# Minibinder design against a bacterial MPN domain-containing protein

The target was an MPN domain-containing protein from bacteria.

Target sequence: MGLTLDTQHQLAIENHAESTYPEECCGLLLGKHRGEVKTLLEVLPTPNNWDSEAADAYATVEGKPQGDYSRQRRFSIAPEVLLRAQKDARDRNLDIIGIYHSHPDHPAVPSEFDRAIAWQQYSYIIVAVEEGKACDFRSWSLDEHHQFQPEETIIIKG

Starting binder: QNELAEKLLRELEELAERIKDRPGELIRVFIFMRFVERYERSGFGNEEELEEVIRFIDIIVRR

Predicted complex (target, then binder):
């Protein structure tokens, strides 16, 4: 089980993370499943839509208030963006295989919030951005117990 | 009368109750419920996006 991508994908994600600092960036990973391996074919940057409506939706699931967080510590992808991406991917015979986001001035390690809202089939790329520079790039996926594990990542020179 | 949107809201509510132990899927259900509510209330969004909500429901129900 793992994720394959090329250096252009990594660069696109890191550039987005750096240009969005000190806020969290986010976006979608489009690609295909090949057996146990996911292959990233397209990076789709999305606006970080974290606001009071997003906080309310997540509070319902988490059971605790999320309204004290800003886009420096939280991200959200608008539902219409997700729905449009789902249709676009299907029309192009692609899947949404994951999500990426950045951690400004924090490690590339999933938070409890990241785990609580994570989808079982997705790859979760996290980029640590320290003082505006991308310094760590990690991929994570959930195991059968809904716990994040490091996801084997192969980066092919593109 | 927007019967499709009302039907989808009921289905999403029922789905949310069935998947309370699957938090990642649950949050997506609530996000899509808010989208359908906005569509019903103000016409925000379009029919293709509603069709994608239907596909999402089908995917979750099959699992």
């Amino acid at each position: 089980m793992g994720l394959t991508l090329d250096t252009q994908h990594q660069l696109a994600i890191e550039n987005h993370a750096e240009s969005t600092y000190p806020e969290e960036c986010c976006g979608l990973l489009l690609g295909k499943h090949r057996g146990e391996v996911k292959t990233l074919l397209e990076v789709l940057p999305t606006p970080n839509n974290w606001d009071s409506e997003a906080a309310d939706a997540y509070a319902t699931v988490e059971g605790k208030p999320q309204g004290d967080y800003s886009r420096q510590r939280r991200f959200s992808i608008a539902p219409e963006v997700l729905l449009r991406a789902q249709k676009d991917a299907r029309d192009r015979n692609l899947d949404i295989i994951g999500i990426y986001h950045s951690h400004p001035d924090h490690p590339a390690v999933p938070s409890e919030f990241d785990r609580a809202i994570a989808w079982q089939q997705y790859s979760y790329i996290i980029v640590a951005v320290e003082e505006g520079k991308a310094c760590d790039f990690r991929s994570w996926s959930l195991d059968e117990h809904h716990q994040f594990q490091p996801e084997e990542t192969i980066i092919i020179k593109g | 009368q927007n019967e499709l949107a009302e039907k989808l809201l009921r289905e999403l509510e029922e789905l949310a109750e069935r998947i309370k132990d699957r938090p990642g899927e649950l949050i997506r259900v609530f996000i899509f419920m808010r989208f359908v509510e906005r569509y019903e209330r103000s016409g925000f969004g379009n029919e293709e996006e509603l069709e994608e909500v239907i596909r999402f429901i089908d995917i979750i129900v099959r699992r």

All structures and effects on binding described here were computed, not measured.

## Helix 3 and the loop before it

Step 1, the binder mutation F56W, greatly reduced predicted binding. F56 had rested against target W119, and the variant could not be placed reliably on the target. The larger indole may not have fitted among its neighbours.

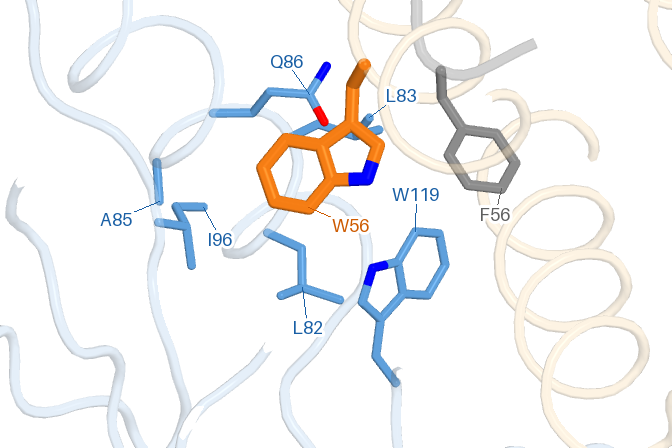
F56W overlaid on the earlier pose near target L82, Q86 and W119, with the old side chain gray, the new one orange and target residues blue. The close-ups each come from a single predicted structure, whose polar contacts are dashed; a bond that most other predictions lack is treated as absent in the text.

In step 2, E52A was predicted to bind far more weakly. Binder E52 had lain against target L83 and K87, hydrogen-bonded to Q86 and formed a salt bridge with R90. Alanine lacks both reach and charge, which probably explains why no credible complex emerged.

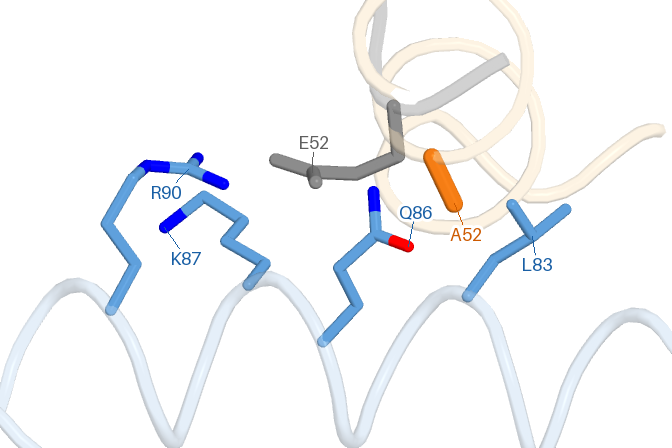
E52A overlaid on the earlier pose, with target L83, Q86, K87 and R90.

Step 3 tried V53I, and predicted binding was essentially unchanged. Both side chains touched target L83, while binder E49 lost its packing against target R84. The extra carbon brought no evident benefit, and valine stayed.

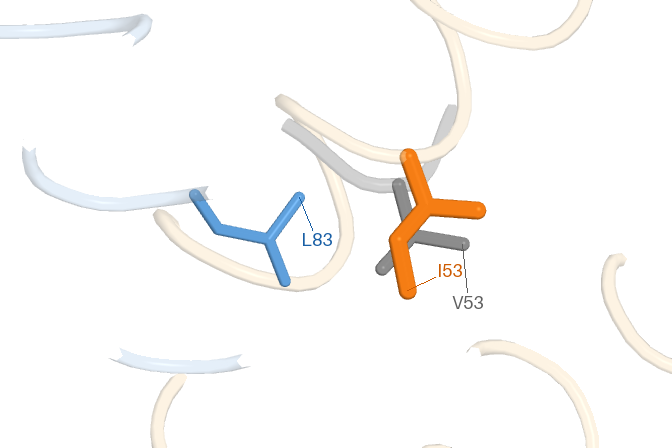
V53I beside target L83.

Step 4 paired F44L with E52D, sharply reducing predicted binding. Binder F44 had touched target E80, but the variant's placement was uncertain. Aspartate keeps the charge of E52 yet may be too short to reach both target Q86 and R90, although the loop mutation could also have been responsible.

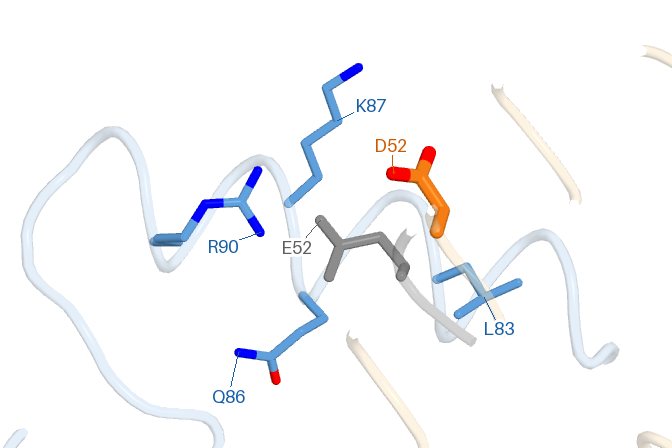
E52D with target L83, Q86, K87 and R90.

## Helix 2 and the C-terminal end

With I27K and R34Y in step 5, the binder was predicted to bind much more weakly. I27 had nestled among target Y58, V61 and I117, and R34 had lain along target E53 and A57. No dependable structure resulted. Putting a charge into the hydrophobic patch around I27 is a plausible cause, though it was not tested alone.

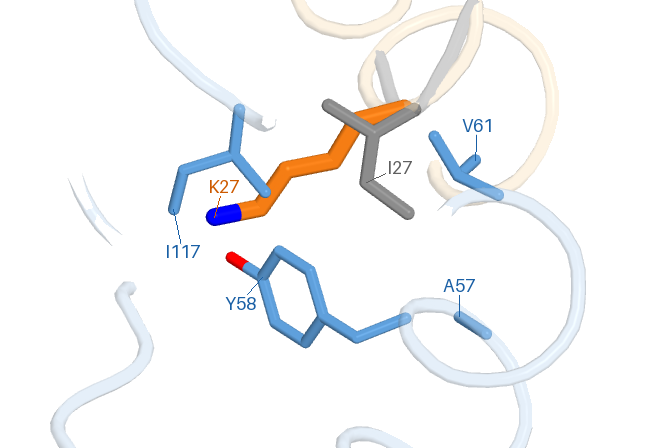
I27K overlaid on the earlier pose, with target A57, Y58, V61 and I117.

Step 6 combined E48A, F56K and R63I, and predicted binding was heavily reduced. The original residues had, respectively, touched target K87, packed against W119 and hydrogen-bonded to Q121. The variant found no clear binding position, perhaps because lysine is a poor substitute for a ring in nonpolar packing, but any of the mutations could have contributed.

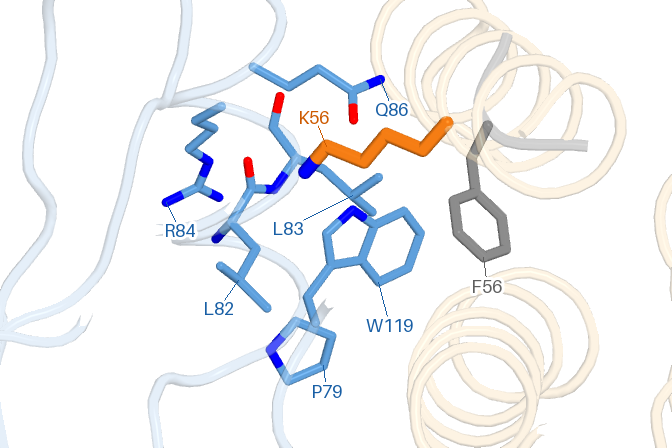
F56K overlaid on the earlier pose, with target L82, L83, Q86 and W119.

Step 7 introduced R55Y and R63P, which greatly improved predicted binding. Binder R55 had put a positive charge next to target R90, whereas tyrosine packed against both R90 and Q86. Binder I60 also gained contact with target Q86. P63 gave up the hydrogen bond to target Q121 and made no lasting contact. Relief of charge repulsion is the likeliest explanation, though the mutations were not separated. Both entered the working design.

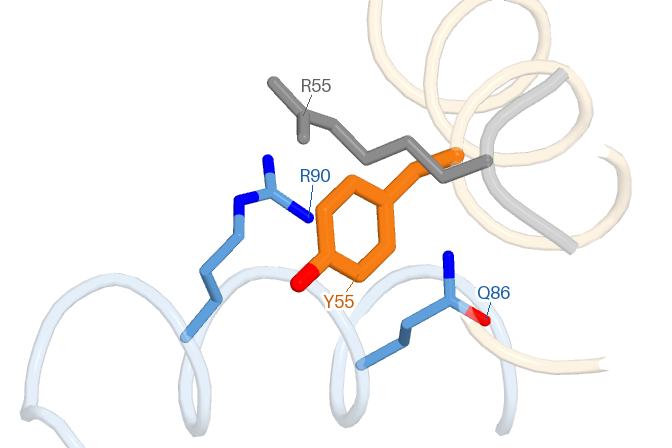
R55Y beside target Q86 and R90.

## Contacts with the target's loop and helices

In step 8, G24L, E25W and E49S together strongly reduced predicted binding. The backbone of binder G24 had hydrogen-bonded to target W119, E25 had packed against the same residue, and E49 had touched target L83 and paired with R84. The variant had no trustworthy placement. Added bulk may have kept the start of helix 2 away from the target loop, and serine could not preserve the salt bridge.

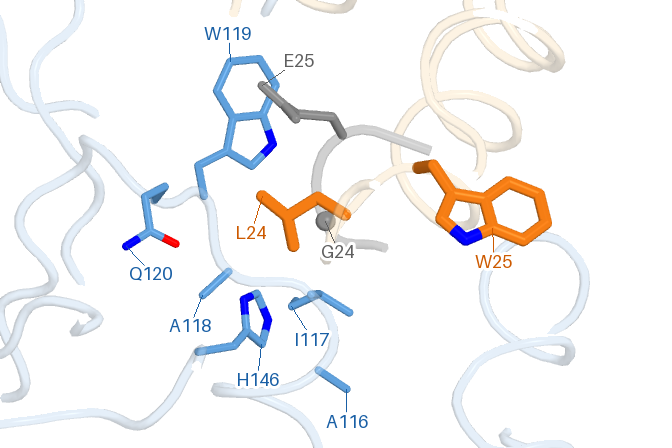
G24L and E25W overlaid on the earlier pose, with target A116 to Q120 and H146.

The step 9 variant, E48Q with V53A, was predicted to bind far more weakly. Binder E48 had formed a salt bridge with target K87, and V53 had touched target L83. No convincing complex remained, possibly reflecting the lost charge, the smaller hydrophobic side chain or both.

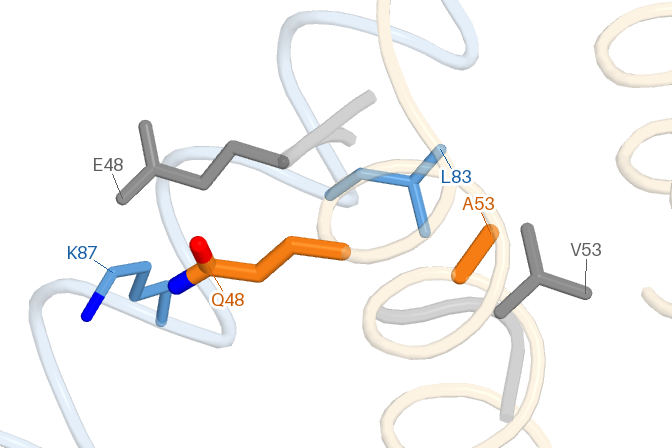
E48Q and V53A overlaid on the earlier pose, with target L83 and K87.

Step 10 made the single mutation P63Q and improved predicted binding. Unlike proline, the flexible, polar glutamine settled against target Q121. Binder E52 gained packing with target Q86 and a hydrogen bond to the K87 backbone, and binder E49 reached target E80, while binder Y55 and I60 drew away from Q86. The benefit may therefore have included a small shift of helix 3. Q63 joined the working design.

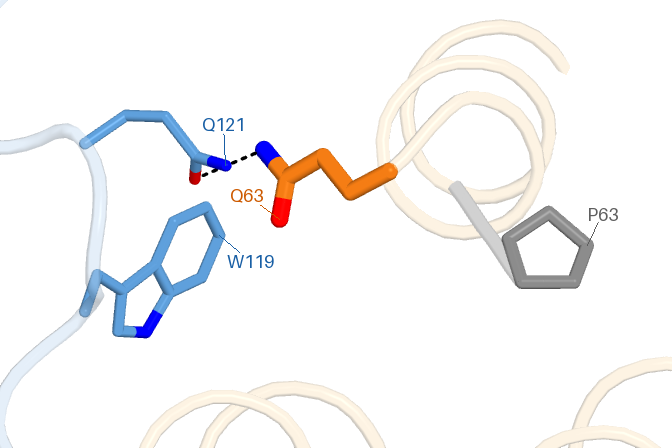
P63Q near target W119 and Q121, with the old binder overlaid on the new pose.

After F30Y and V61R in step 11, predicted binding was about the same. Binder Y30 kept the contact with target T60 and added target V61, while binder I59 lost touch with target Q86. The binder's own position 61 made no consistent contact as either residue, which may explain its tolerance of a charge. Neither mutation was kept.

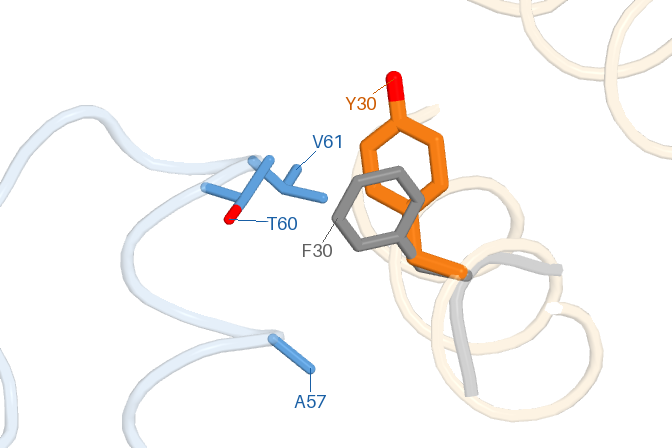
F30Y with target A57, T60 and V61.

Step 12, E48Y with E52Q, reduced predicted binding by a wide margin. The binder glutamates had formed salt bridges with target K87 and R90, and without them the complex could not be modelled reliably. Glutamine retains the length of E52 but not its charge, so this basic stretch of the target probably needs acidic partners.

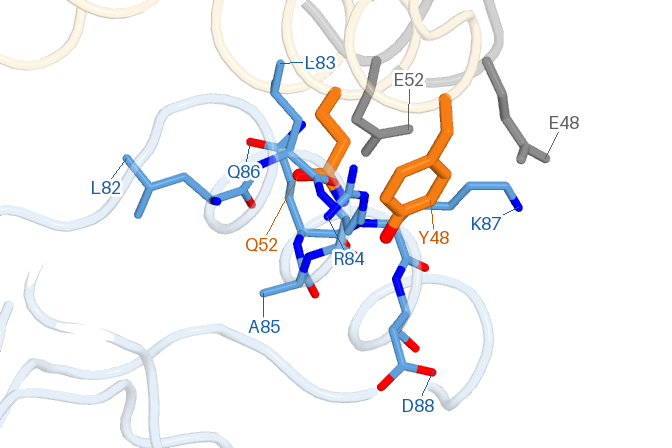
E52Q and E48Y overlaid on the earlier pose, with target L82 to D88.

## Around target W119, Y58 and L83

Step 13 applied F56W to the current working design, which was then predicted to bind much more weakly. Tryptophan packed against target W119 as phenylalanine had, and binder I59 lost contact with target Q86. These small differences do not account for so large an effect.

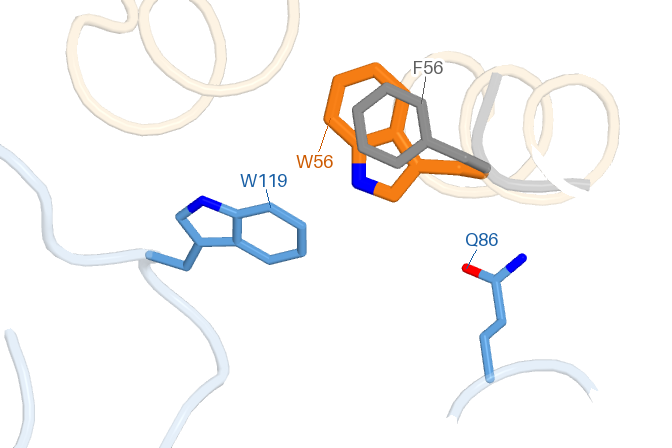
F56W with target Q86 and W119.

G24Q, Y55E and I59L made up step 14, where predicted binding was severely reduced. Binder G24 had hydrogen-bonded to target W119, Y55 had lain against R90, and I59 had touched Q86. The variant's position was unresolved. Glutamate might have paired with R90, but any such benefit was insufficient. As in step 8, a side chain at position 24 may have obstructed the backbone's approach.

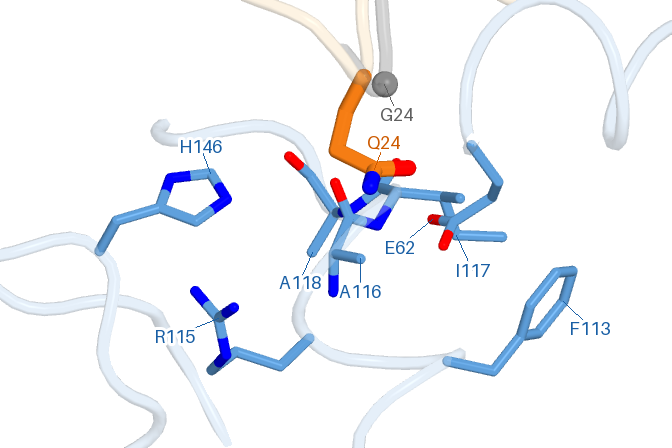
G24Q overlaid on the earlier pose, with target R115 to A118 and H146.

In step 15, I27M and F35R were predicted to make binding far weaker. Binder I27 had fitted against target Y58, V61 and I117, and F35 had covered P79, E80 and L83. No reliable arrangement was found. Methionine is nonpolar but differently shaped, and arginine, despite nearby target E80, may suit the P79 and L83 surface poorly.

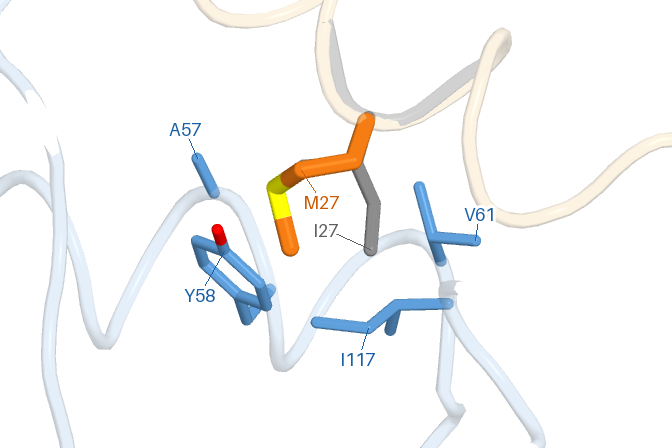
I27M overlaid on the earlier pose, with target A57, Y58, V61 and I117.

Step 16 tested F35T alone, and predicted binding was again greatly reduced, with no well-defined complex. Small, polar threonine probably could not cover target P79 and L83 as the ring had.

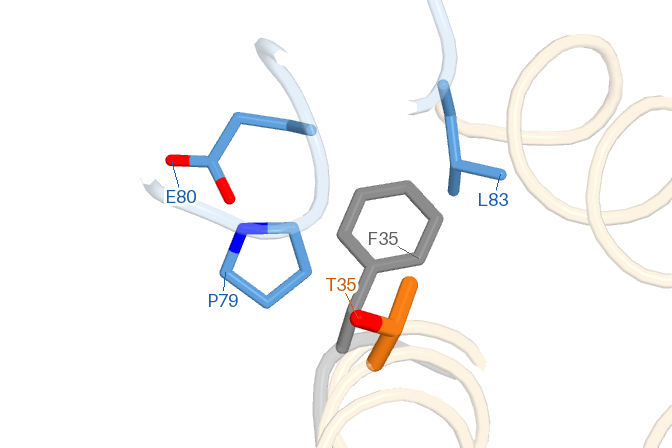
F35T with target P79, E80 and L83.

Step 17 brought together D21G, R28Q and F56W, and the variant was predicted to bind more tightly. Binder position 21 had no stable contact before or after. R28 had touched target L82 and W119 and hydrogen-bonded to Y122, whereas Q28 kept only W119, which W56 also touched. Binder P23 gained contact with target H146, and binder E25 hydrogen-bonded to the target Q120 backbone. Meanwhile binder L26 and I27 left target V61, and binder I31 left target P79.

Since F56W alone had been costly in steps 1 and 13, its effect appeared to depend on its surroundings. The shorter Q28 may have made room for the indole, or G21 may have let helix 2 shift. All three mutations passed into the working design.

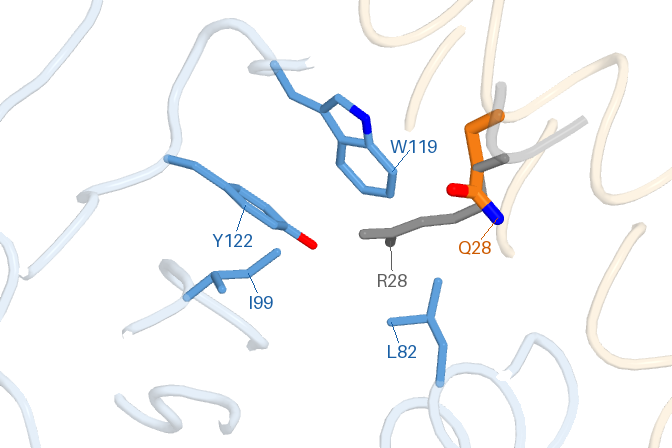
R28Q with target L82, I99, W119 and Y122.

Step 18 combined F35L, E49Q and Y55F, leaving predicted binding roughly unchanged. Binder L35 touched only target E80, and Q49 traded the salt bridge with target R84 for contact with E80. F55 still lay against target R90, suggesting that the tyrosine hydroxyl was dispensable. Binder I27 and I31 regained target V61 and P79, respectively, perhaps offsetting the losses. The working design stayed as it was.

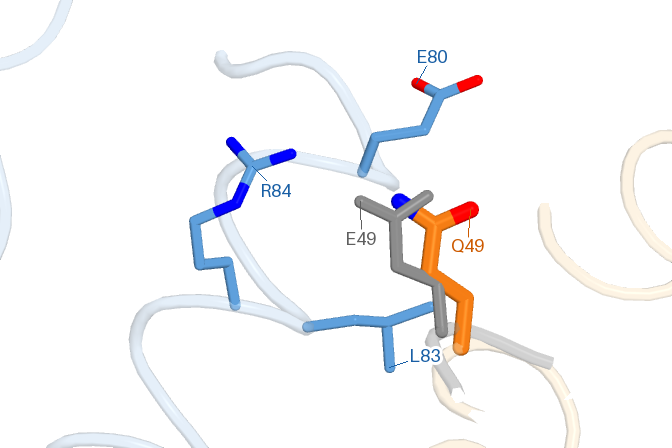
E49Q with target E80, L83 and R84.

In step 19, E49A, W56F and I59Q reduced predicted binding. Binder A49 lost the salt bridge with target R84 and only grazed L83, F56 touched target L82 and W119, and Q59 lost the packing against target Q86. Helix 2 gained contacts, including a backbone hydrogen bond from binder G24 to target A116, but lost those from I31 to target Y58 and R34 to target A57. Losing R84 had been tolerated in step 18, which points tentatively to positions 56 and 59. The mutations were dropped.

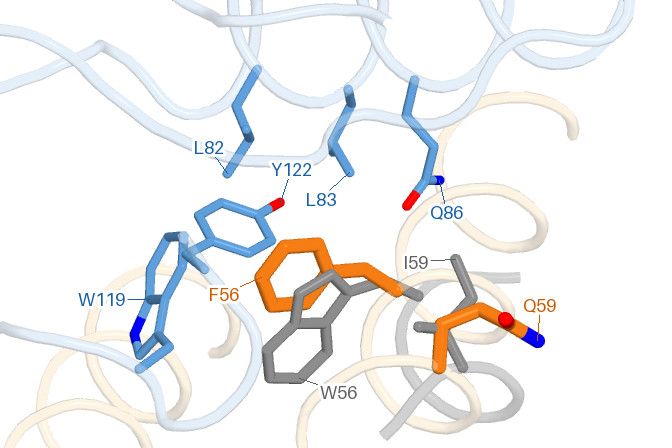
W56F and I59Q with target L82, L83, Q86, W119 and Y122.

## The resulting interface

The best design came from step 17 and differed from the start by D21G, R28Q, R55Y, F56W and R63Q. It was predicted to bind far more tightly than the starting binder, with a confidently modelled interface.

Final binder: QNELAEKLLRELEELAERIKGRPGELIQVFIFMRFVERYERSGFGNEEELEEVIYWIDIIVRQ

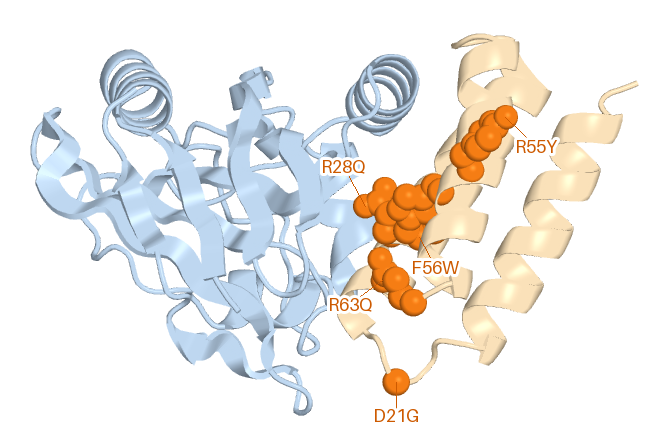
The final complex, with the target pale blue, the binder pale orange and side chains that differ from the start as orange spheres.

The predictions favored hydrophobic binder residues at the centre: I27 and I31 against target Y58, with I27 also reaching I117, and F32, F35 and V53 around target L83. Position 35 appeared to need nonpolar bulk, with leucine tolerated in combination and threonine disfavored. Target W119 was best met by glycine at binder position 24 and an aromatic ring at 56, where tryptophan was favored only alongside G21 and Q28.

Around that centre, the predictions favored full-length glutamate at binder position 52 for target Q86 and R90, an acid at 48 for K87, a neutral ring at 55 against R90, and glutamine over proline at 63 for Q121. The salt bridge from binder E49 to target R84 seemed more expendable. Shortening or neutralizing E52 looked best avoided, as did, on evidence from combined mutations, a side chain at 24, lysine at 27 or 56, and a positive charge facing target R90.